Designing a minibinder against bacterial lysine decarboxylase 2

The starting design is a 74-residue helical minibinder that lies with its second and third helices against the target, the constitutive lysine decarboxylase 2 of bacteria.

Target sequence: MIRQHQLPQLMLSAFDVLPEMKMTPHHAWQRQIKGEVETIELENLVGRISANMILPYPPGVPLLMPGEMITEESRAVLDFLLMLCSIGRHYPGFETDIHGAKRDEDGVYRVRVLKNDERLAR

Starting design: QELRRYLQEFYRLFKEVMSSGMDPFDKVIATSLFKKFMRYAKFAEEEDDEEDEADEEFLLLLIRMMRRLLERRQ

Predicted structure:
Amino acid sequence: MIRQHQLPQLMLSAFDVLPEMKMTPHHAWQRQIKGEVETIELENLVGRISANMILPYPPGVPLLMPGEMITEESRAVLDFLLMLCSIGRHYPGFETDIHGAKRDEDGVYRVRVLKNDERLAR
Amino acid sequence: QELRRYLQEFYRLFKEVMSSGMDPFDKVIATSLFKKFMRYAKFAEEEDDEEDEADEEFLLLLIRMMRRLLERRQ
């Protein structure tokens, strides 16, 4: 079994793609000041605009900026984040630290995203 | 002016990371930071003064992250 070798490959894949920029970090902060944010489970992040910068440890470098959105082309970003969360569940004491996400009491990581204004009008 | 200085400093740091003996993973990370920096620098150039100032903080953050990456591998 070579599952522990998959984590470095997932990390490289995640940083080798560039999520879609839907707005500048400044505009995302303006949306947050207006309260136009909600908290969702990390696994549902594709297609949503992140309100926060997401910075996983490892490697301690920003992976997702405020105002960026993961699409099918950049799904590797989410795959890596979910692998980090999975490690924490299967190996207590080896929880990963993901700045910009909160692990709740049920072990599920949640993130803040901008609310959908148009409800799929696009 | 300020954006030009940020571009020059970021590019200098990026070249140093890419020309060093750092492992390939760190070079992928540096490339990711470079792509983000260039994307956001382009929008900062096109924004008005108030938007430029706020987004400049993010450009400075990316510069600090690149510098930290270089220092970690020294």
């Amino acid at each position: 079994m070579i599952r522990q070798h998959q984590l470095p490959q997932l990390m490289l894949s995640a940083f080798d793609v560039l999520p879609e920029m839907k707005m500048t970090p400044h505009h995302a902060w303006q949306r947050q000041i207006k309260g136009e944010v909600e908290t969702i489970e990390l696994e549902n992040l594709v297609g949503r605009i992140s309100a926060n910068m997401i910075l996983p440890y490892p490697p301690g470098v920003p992976l997702l900026m405020p105002g960026e959105m993961i699409t099918e082309e950049s799904r590797a970003v989410l795959d890596f984040l979910l692998m980090l969360c999975s490690i924490g569940r299967h190996y207590p004491g080896f929880e990963t630290d993901i700045h910009g996400a909160k692990r709740d009491e049920d072990g599920v990581y949640r993130v803040r995203v901008l609310k959908n204004d148009e409800r799929l009008a696009r | 002016q300020e954006l030009r200085r940020y571009l020059q400093e970021f590019y200098r740091l990026f070249k140093e990371v890419m020309s060093s003996g750092m492992d390939p993973f760190d070079k992928v990370i540096a490339t990711s930071l470079f792509k983000k920096f260039m994307r956001y620098a382009k929008f900062a150039e096109e924004e008005d003064d108030e938007e430029d100032e706020a987004d400049e903080e993010f450009l400075l953050l990316l510069i600090r992250m690149m510098r930290r990456l270089l220092e970690r591998r020294q």

Binder helix 2 runs from the target's helical Met11, Leu12 and Phe15 to the loop bearing Leu18 and Met21, and forms salt bridges with target Glu68. Helix 3 meets target Pro25, His26, Met53 and the loop around Pro62. Every structure and outcome here comes from computed predictions of the interface, with no affinity measured. Each candidate is built on the running best and compared with it, and substitutions always refer to the binder.

1. How does Arg39Met/Asp55Glu fare? In helix 2, Arg39 rests on target Leu18 and Met21, hydrogen-bonds to the Pro19 backbone and pairs with Glu68. In helix 3, Asp55 bonds to the backbone of target His26. Result: The candidate ranks worse, and no reliable pose emerges. Methionine cannot make arginine's polar links and glutamate reaches farther than aspartate, but neither can be blamed separately.

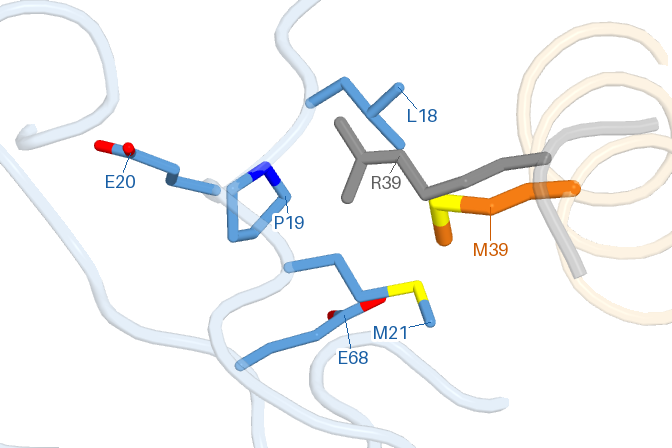
Arg39Met beside target Leu18, Pro19, Met21 and Glu68, with the old side chain gray, the new one orange and target residues blue. Here and below, any dashes link polar atoms that lie close in one sampled model; some don't hold up in repeat predictions, and the text doesn't count them.

2. What follows from Phe43Tyr/Ala54Leu/Arg68Gln? Phe43 in helix 2 touches target Met21, while in helix 3 Ala54 meets target His26 and Arg68 grazes Gly60. Result: The ranking is essentially unchanged, and the starting design stays. The placement is too uncertain to show what the new side chains do.

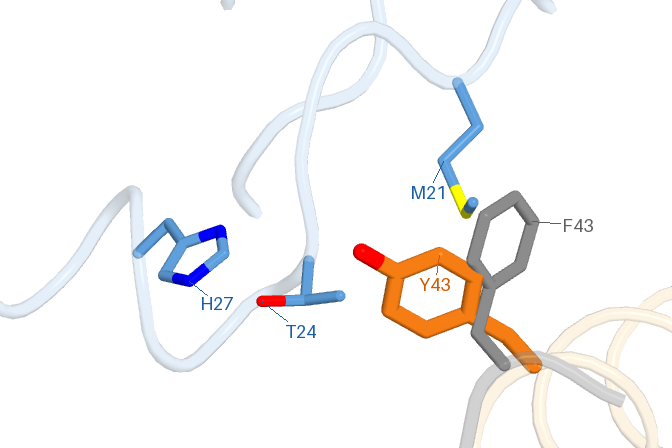
Phe43Tyr with target Met21, Thr24 and His27.

3. What does Ser32Asn do? Ser32 sits midway along helix 2, against target Phe15. Result: It is predicted to bind better and becomes the running best. Asn32 keeps that contact and hydrogen-bonds to the backbone of target Phe15 and Val17. Its amide probably reaches main-chain groups that serine is too short for, outweighing the lost contacts of binder Leu33 and Arg72.

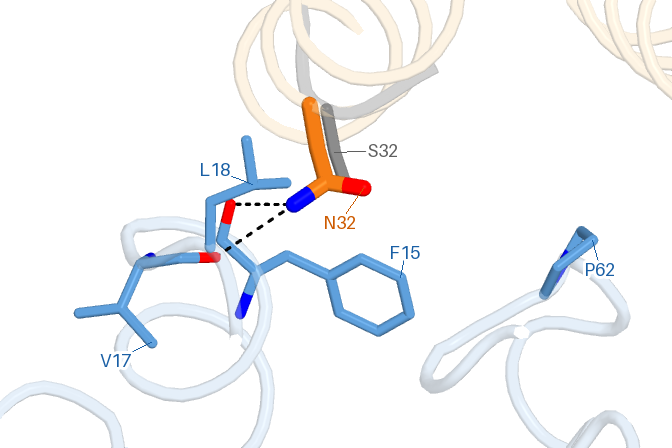
Ser32Asn with target Phe15, Val17, Leu18 and Pro62.

4. Where does Ile29Glu/Arg39His/Leu61Phe rank? Ile29 in helix 2 lies on target Pro59 and Val61, Arg39 bridges to target Glu68, and Leu61 in helix 3 touches target Met53. Result: It ranks far worse, without a trustworthy pose. A carboxylate on a nonpolar patch is a plausible cause, though the shorter histidine and bulkier phenylalanine may contribute.

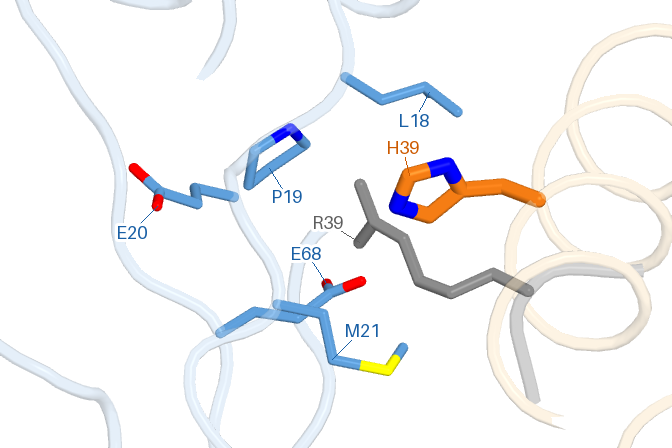
Arg39His with target Leu18, Pro19, Met21 and Glu68.

5. How does Lys35Arg/Arg39Met/Phe58His compare? Lys35 in helix 2 shares target Leu18 with Arg39, and Phe58 in helix 3 covers target Pro25, Met65 and Pro66. Result: This candidate underperforms in silico, and its position on the target is uncertain. A polar ring may suit that hydrophobic patch poorly, but Met39 has now appeared in two setbacks, so the cause is unresolved.

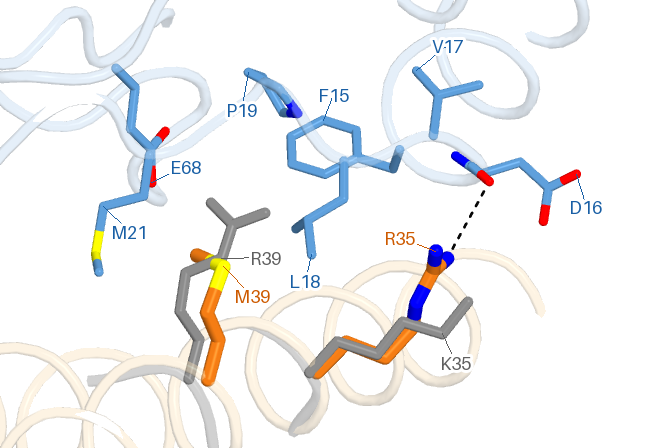
Arg39Met and Lys35Arg with target Asp16, Leu18, Met21 and Glu68.

6. What happens with Asn32Met/Arg39Phe/Glu57Tyr? Asn32 and Arg39 both bond to the target's backbone, whereas Glu57 in helix 3 has no lasting contact. Result: It ranks about level and is set aside. Met32 spreads over target Met11, Phe15, Pro59 and Val61, Phe39 retains Leu18 and Met21, and Tyr57 stays clear. Added nonpolar packing may offset the lost hydrogen bonds and salt bridge.

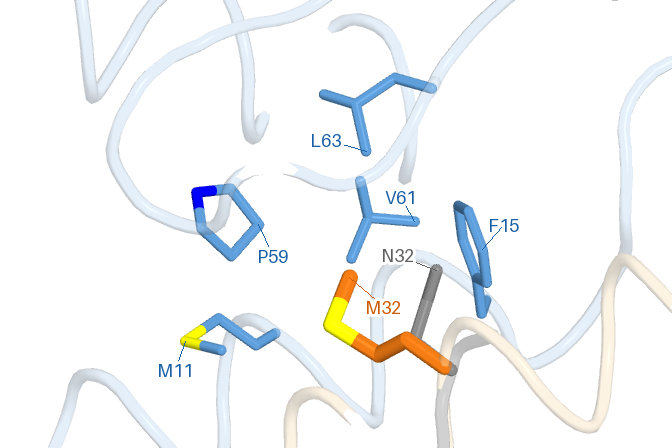
Asn32Met with target Met11, Phe15, Pro59 and Val61, the old binder overlaid on the new pose.

7. What is the effect of Lys36Arg? Lys36 in helix 2 touches target Leu18, bonds to the Leu63 backbone and pairs with Glu68. Result: The ranking holds steady, so lysine stays. Arg36 preserves all three interactions and adds target Met65, suggesting that either long, positive side chain can serve.

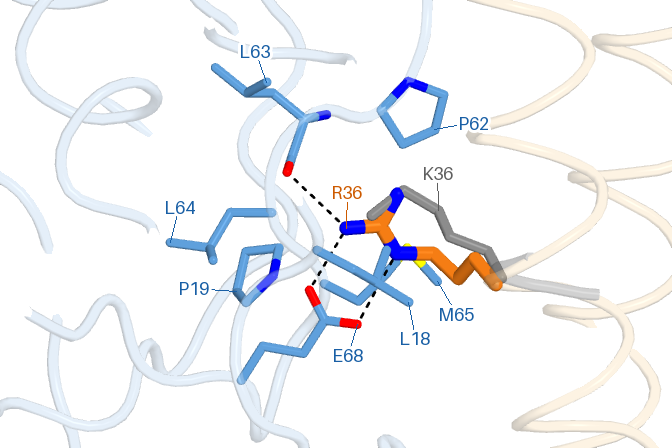
Lys36Arg with target Leu18, Leu63, Met65 and Glu68.

8. How does Asn32Thr/Glu47Asp/Leu61Met fare? Asn32 bonds to target Phe15 and Val17, Glu47 in helix 2 brushes target Thr24, and Leu61 meets target Met53. Result: It is predicted to bind far worse, with no dependable pose. Short, branched threonine may offer neither asparagine's bonds nor methionine's packing, although the other substitutions could share the blame.

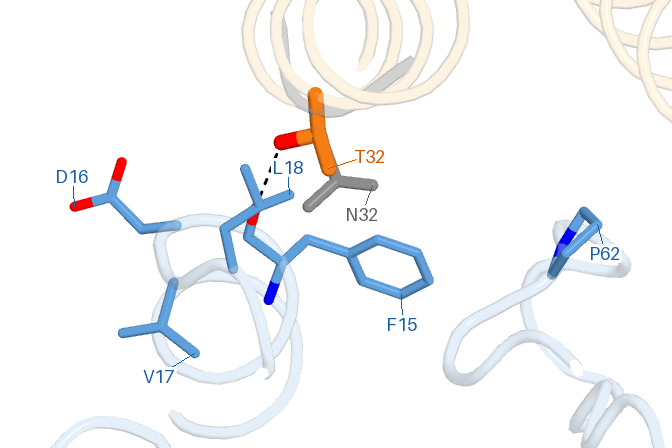
Asn32Thr with target Phe15, Val17 and Leu18.

9. What comes of Asp52Ser? Asp52 lies in the loop between helices 2 and 3 and makes no consistent target contact. Result: The candidate outperforms the running best in silico and replaces it. Ser52 makes none either, but binder Asp55 now packs against target His26. Removing a charge from this acidic stretch may help it settle, an indirect effect that the contacts cannot confirm.

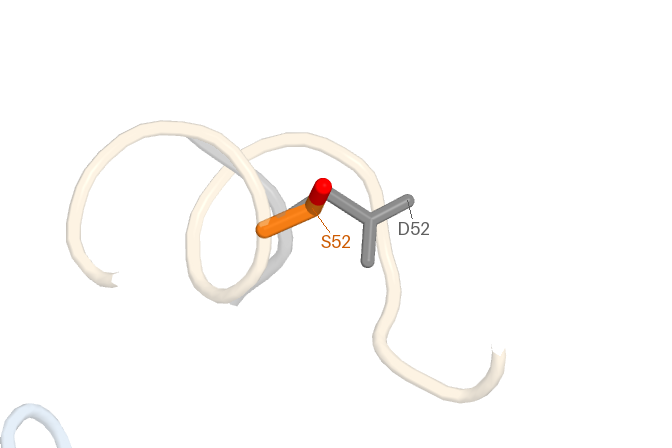
Asp52Ser, with no target residue near enough to draw.

10. Where does Pro24Glu/Phe58Ala/Met65Lys rank? Pro24, early in helix 2, is clear of the target. In helix 3, Phe58 covers target Pro25, Met65 and Pro66, and the binder's own Met65 rests on target Val61 and Pro62. Result: It ranks better, and all three are carried forward. Lys65 keeps that packing and bonds to the backbone of target Gly60, Ala58 makes only light contact, and Glu24 makes none. Lysine's nonpolar stem and polar tip seem to suit this loop, though the credit cannot be divided.

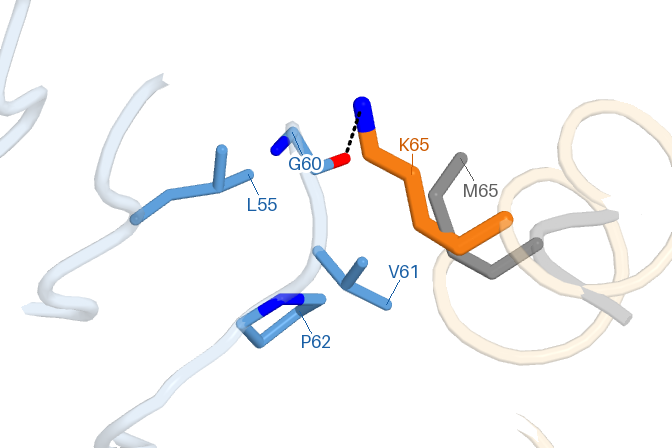
Met65Lys with target Leu55, Gly60, Val61 and Pro62.

11. What does Arg39Ile/Arg72Glu do? Arg39 holds target Leu18, Pro19, Met21 and Glu68, while Arg72 in helix 3 is again bonded to the backbone of target Pro59. Result: The ranking scarcely moves, and both arginines stay. Ile39 only skims target Leu18 and Met21, and Glu72 loses contact. The contacts do not explain this tolerance, which suggests neither arginine is indispensable.

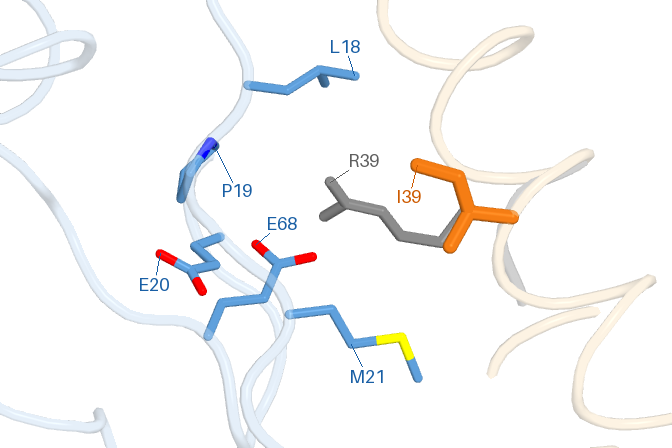
Arg39Ile with target Leu18, Pro19, Met21 and Glu68.

12. How does Phe25Leu/Tyr40Leu compare? In helix 2, Phe25 touches target Pro8, Met11 and Leu12, while Tyr40 touches target Met21, Pro25 and Met65 and bonds to Glu68. Result: The pair is predicted to bind better and is adopted. Leu25 retains target Met11 and Leu12, and Leu40 meets target Met21, Thr24 and Pro25, giving up the hydrogen bond. Binder Ser52 now reaches target His26. Smaller side chains may let the helix seat more comfortably, but neither is tested alone.

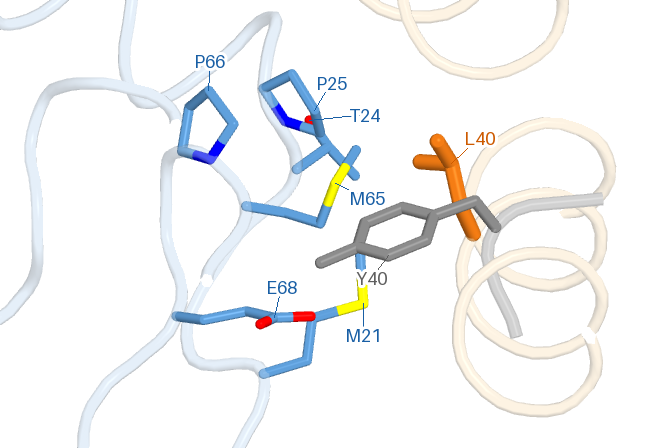
Tyr40Leu with target Met21, Thr24, Pro25 and Glu68.

13. What follows from Ile29Met? Ile29 now lies against target Phe15 and Pro59. Result: It ranks about the same, so isoleucine remains. Met29 adds target Val61, while binder Lys65 gives up Val61 and bonds to target Tyr57. Either hydrophobic side chain appears adequate here.

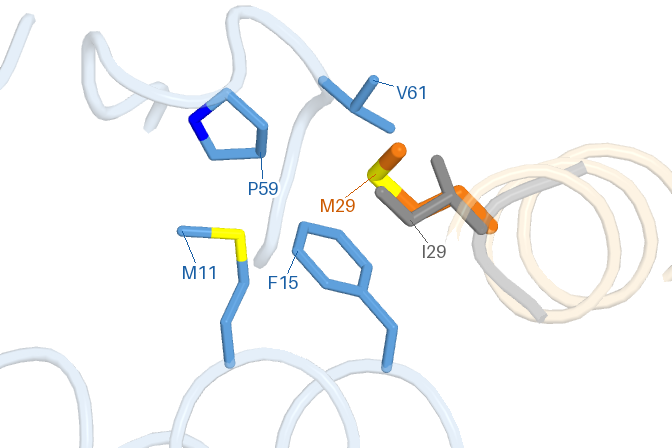
Ile29Met with target Met11, Phe15, Pro59 and Val61.

14. How does Lys35Arg fare alone? Lys35 leans on target Leu18. Result: No clear difference appears, and lysine is kept. Arg35 makes the same contact, probably because both residues offer a long aliphatic stem. This makes it a less likely culprit in candidate 5.

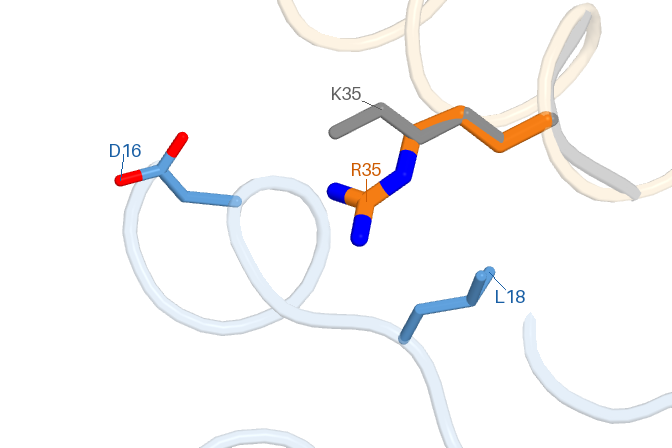
Lys35Arg with target Asp16 and Leu18.

15. What happens with Ala30Ser? Ala30 lies in helix 2 without persistently touching the target. Result: The candidate underperforms in silico and is dropped. Ser30 is also out of contact, so the interface offers no explanation. Serine's lower helix propensity might unsettle the binder's main contact helix.

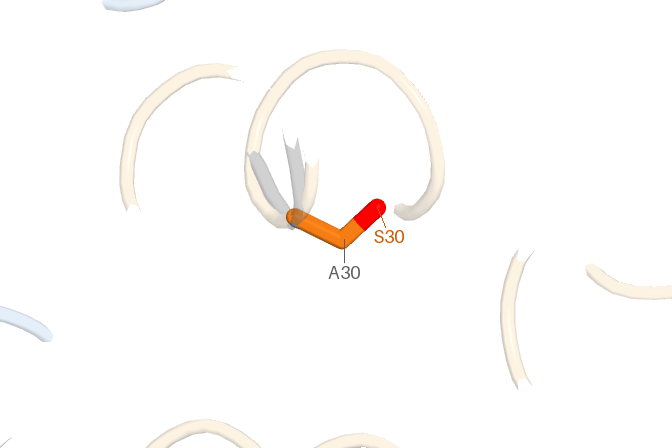
Ala30Ser, with no target residue within drawing range.

16. Where does Lys15Arg/Ile29Met/Thr31Asp rank? Ile29 touches target Phe15 and Pro59, while Lys15 in helix 1 and Thr31 in helix 2 have no stable contacts. Result: It ties, roughly, with the running best, which stays. Met29 repeats the changes seen in candidate 13, and Arg15 and Asp31 remain off the interface, which probably explains their tolerance.

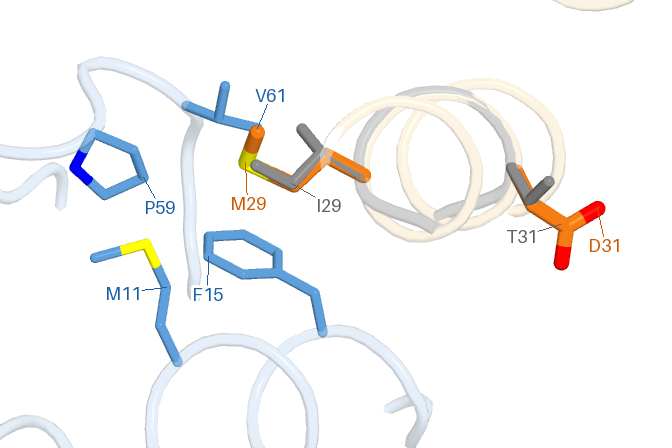
Ile29Met and Thr31Asp with target Met11, Phe15, Pro59 and Val61.

The overall best is candidate 12, carrying Pro24Glu/Phe25Leu/Ser32Asn/Tyr40Leu/Asp52Ser/Phe58Ala/Met65Lys. It ranks far better than the starting design, and its interface is predicted with confidence.

Final design: QELRRYLQEFYRLFKEVMSSGMDELDKVIATNLFKKFMRLAKFAEEEDDEESEADEEALLLLIRKMRRLLERRQ

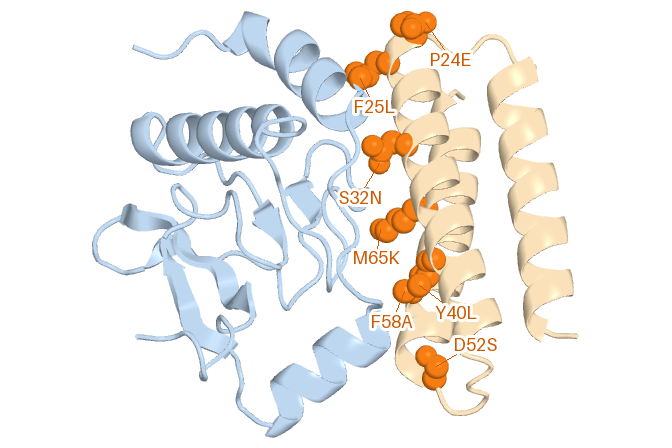
The final complex, with the target pale blue, the binder pale orange and side chains that differ from the start as orange spheres.

The predictions favor a helix 2 that combines moderate nonpolar side chains with bonds to the target's backbone. Binder Leu25, Val28, Ile29 and Leu33 cover target Met11, Leu12, Phe15, Pro59 and Val61, while Leu40 and Phe43 cover Met21 and Thr24. Asparagine at binder position 32, bonding to target Phe15 and Val17, is the clearest single gain at the interface. Position 36 suits lysine or arginine, reaching target Leu63 and Glu68, whereas Arg39 proves replaceable in some combinations.

Further along, the predictions favor serine at binder position 52, with Asp55 against target His26. They also favor a small residue at 58 together with lysine at 65, which bonds to target Gly60.

Serine at binder position 30 is best avoided. Glutamate at 29, threonine at 32, methionine or histidine at 39, glutamate at 55, histidine at 58 and replacements for Leu61 also deserve caution, although each appears only in a combination that ranks worse.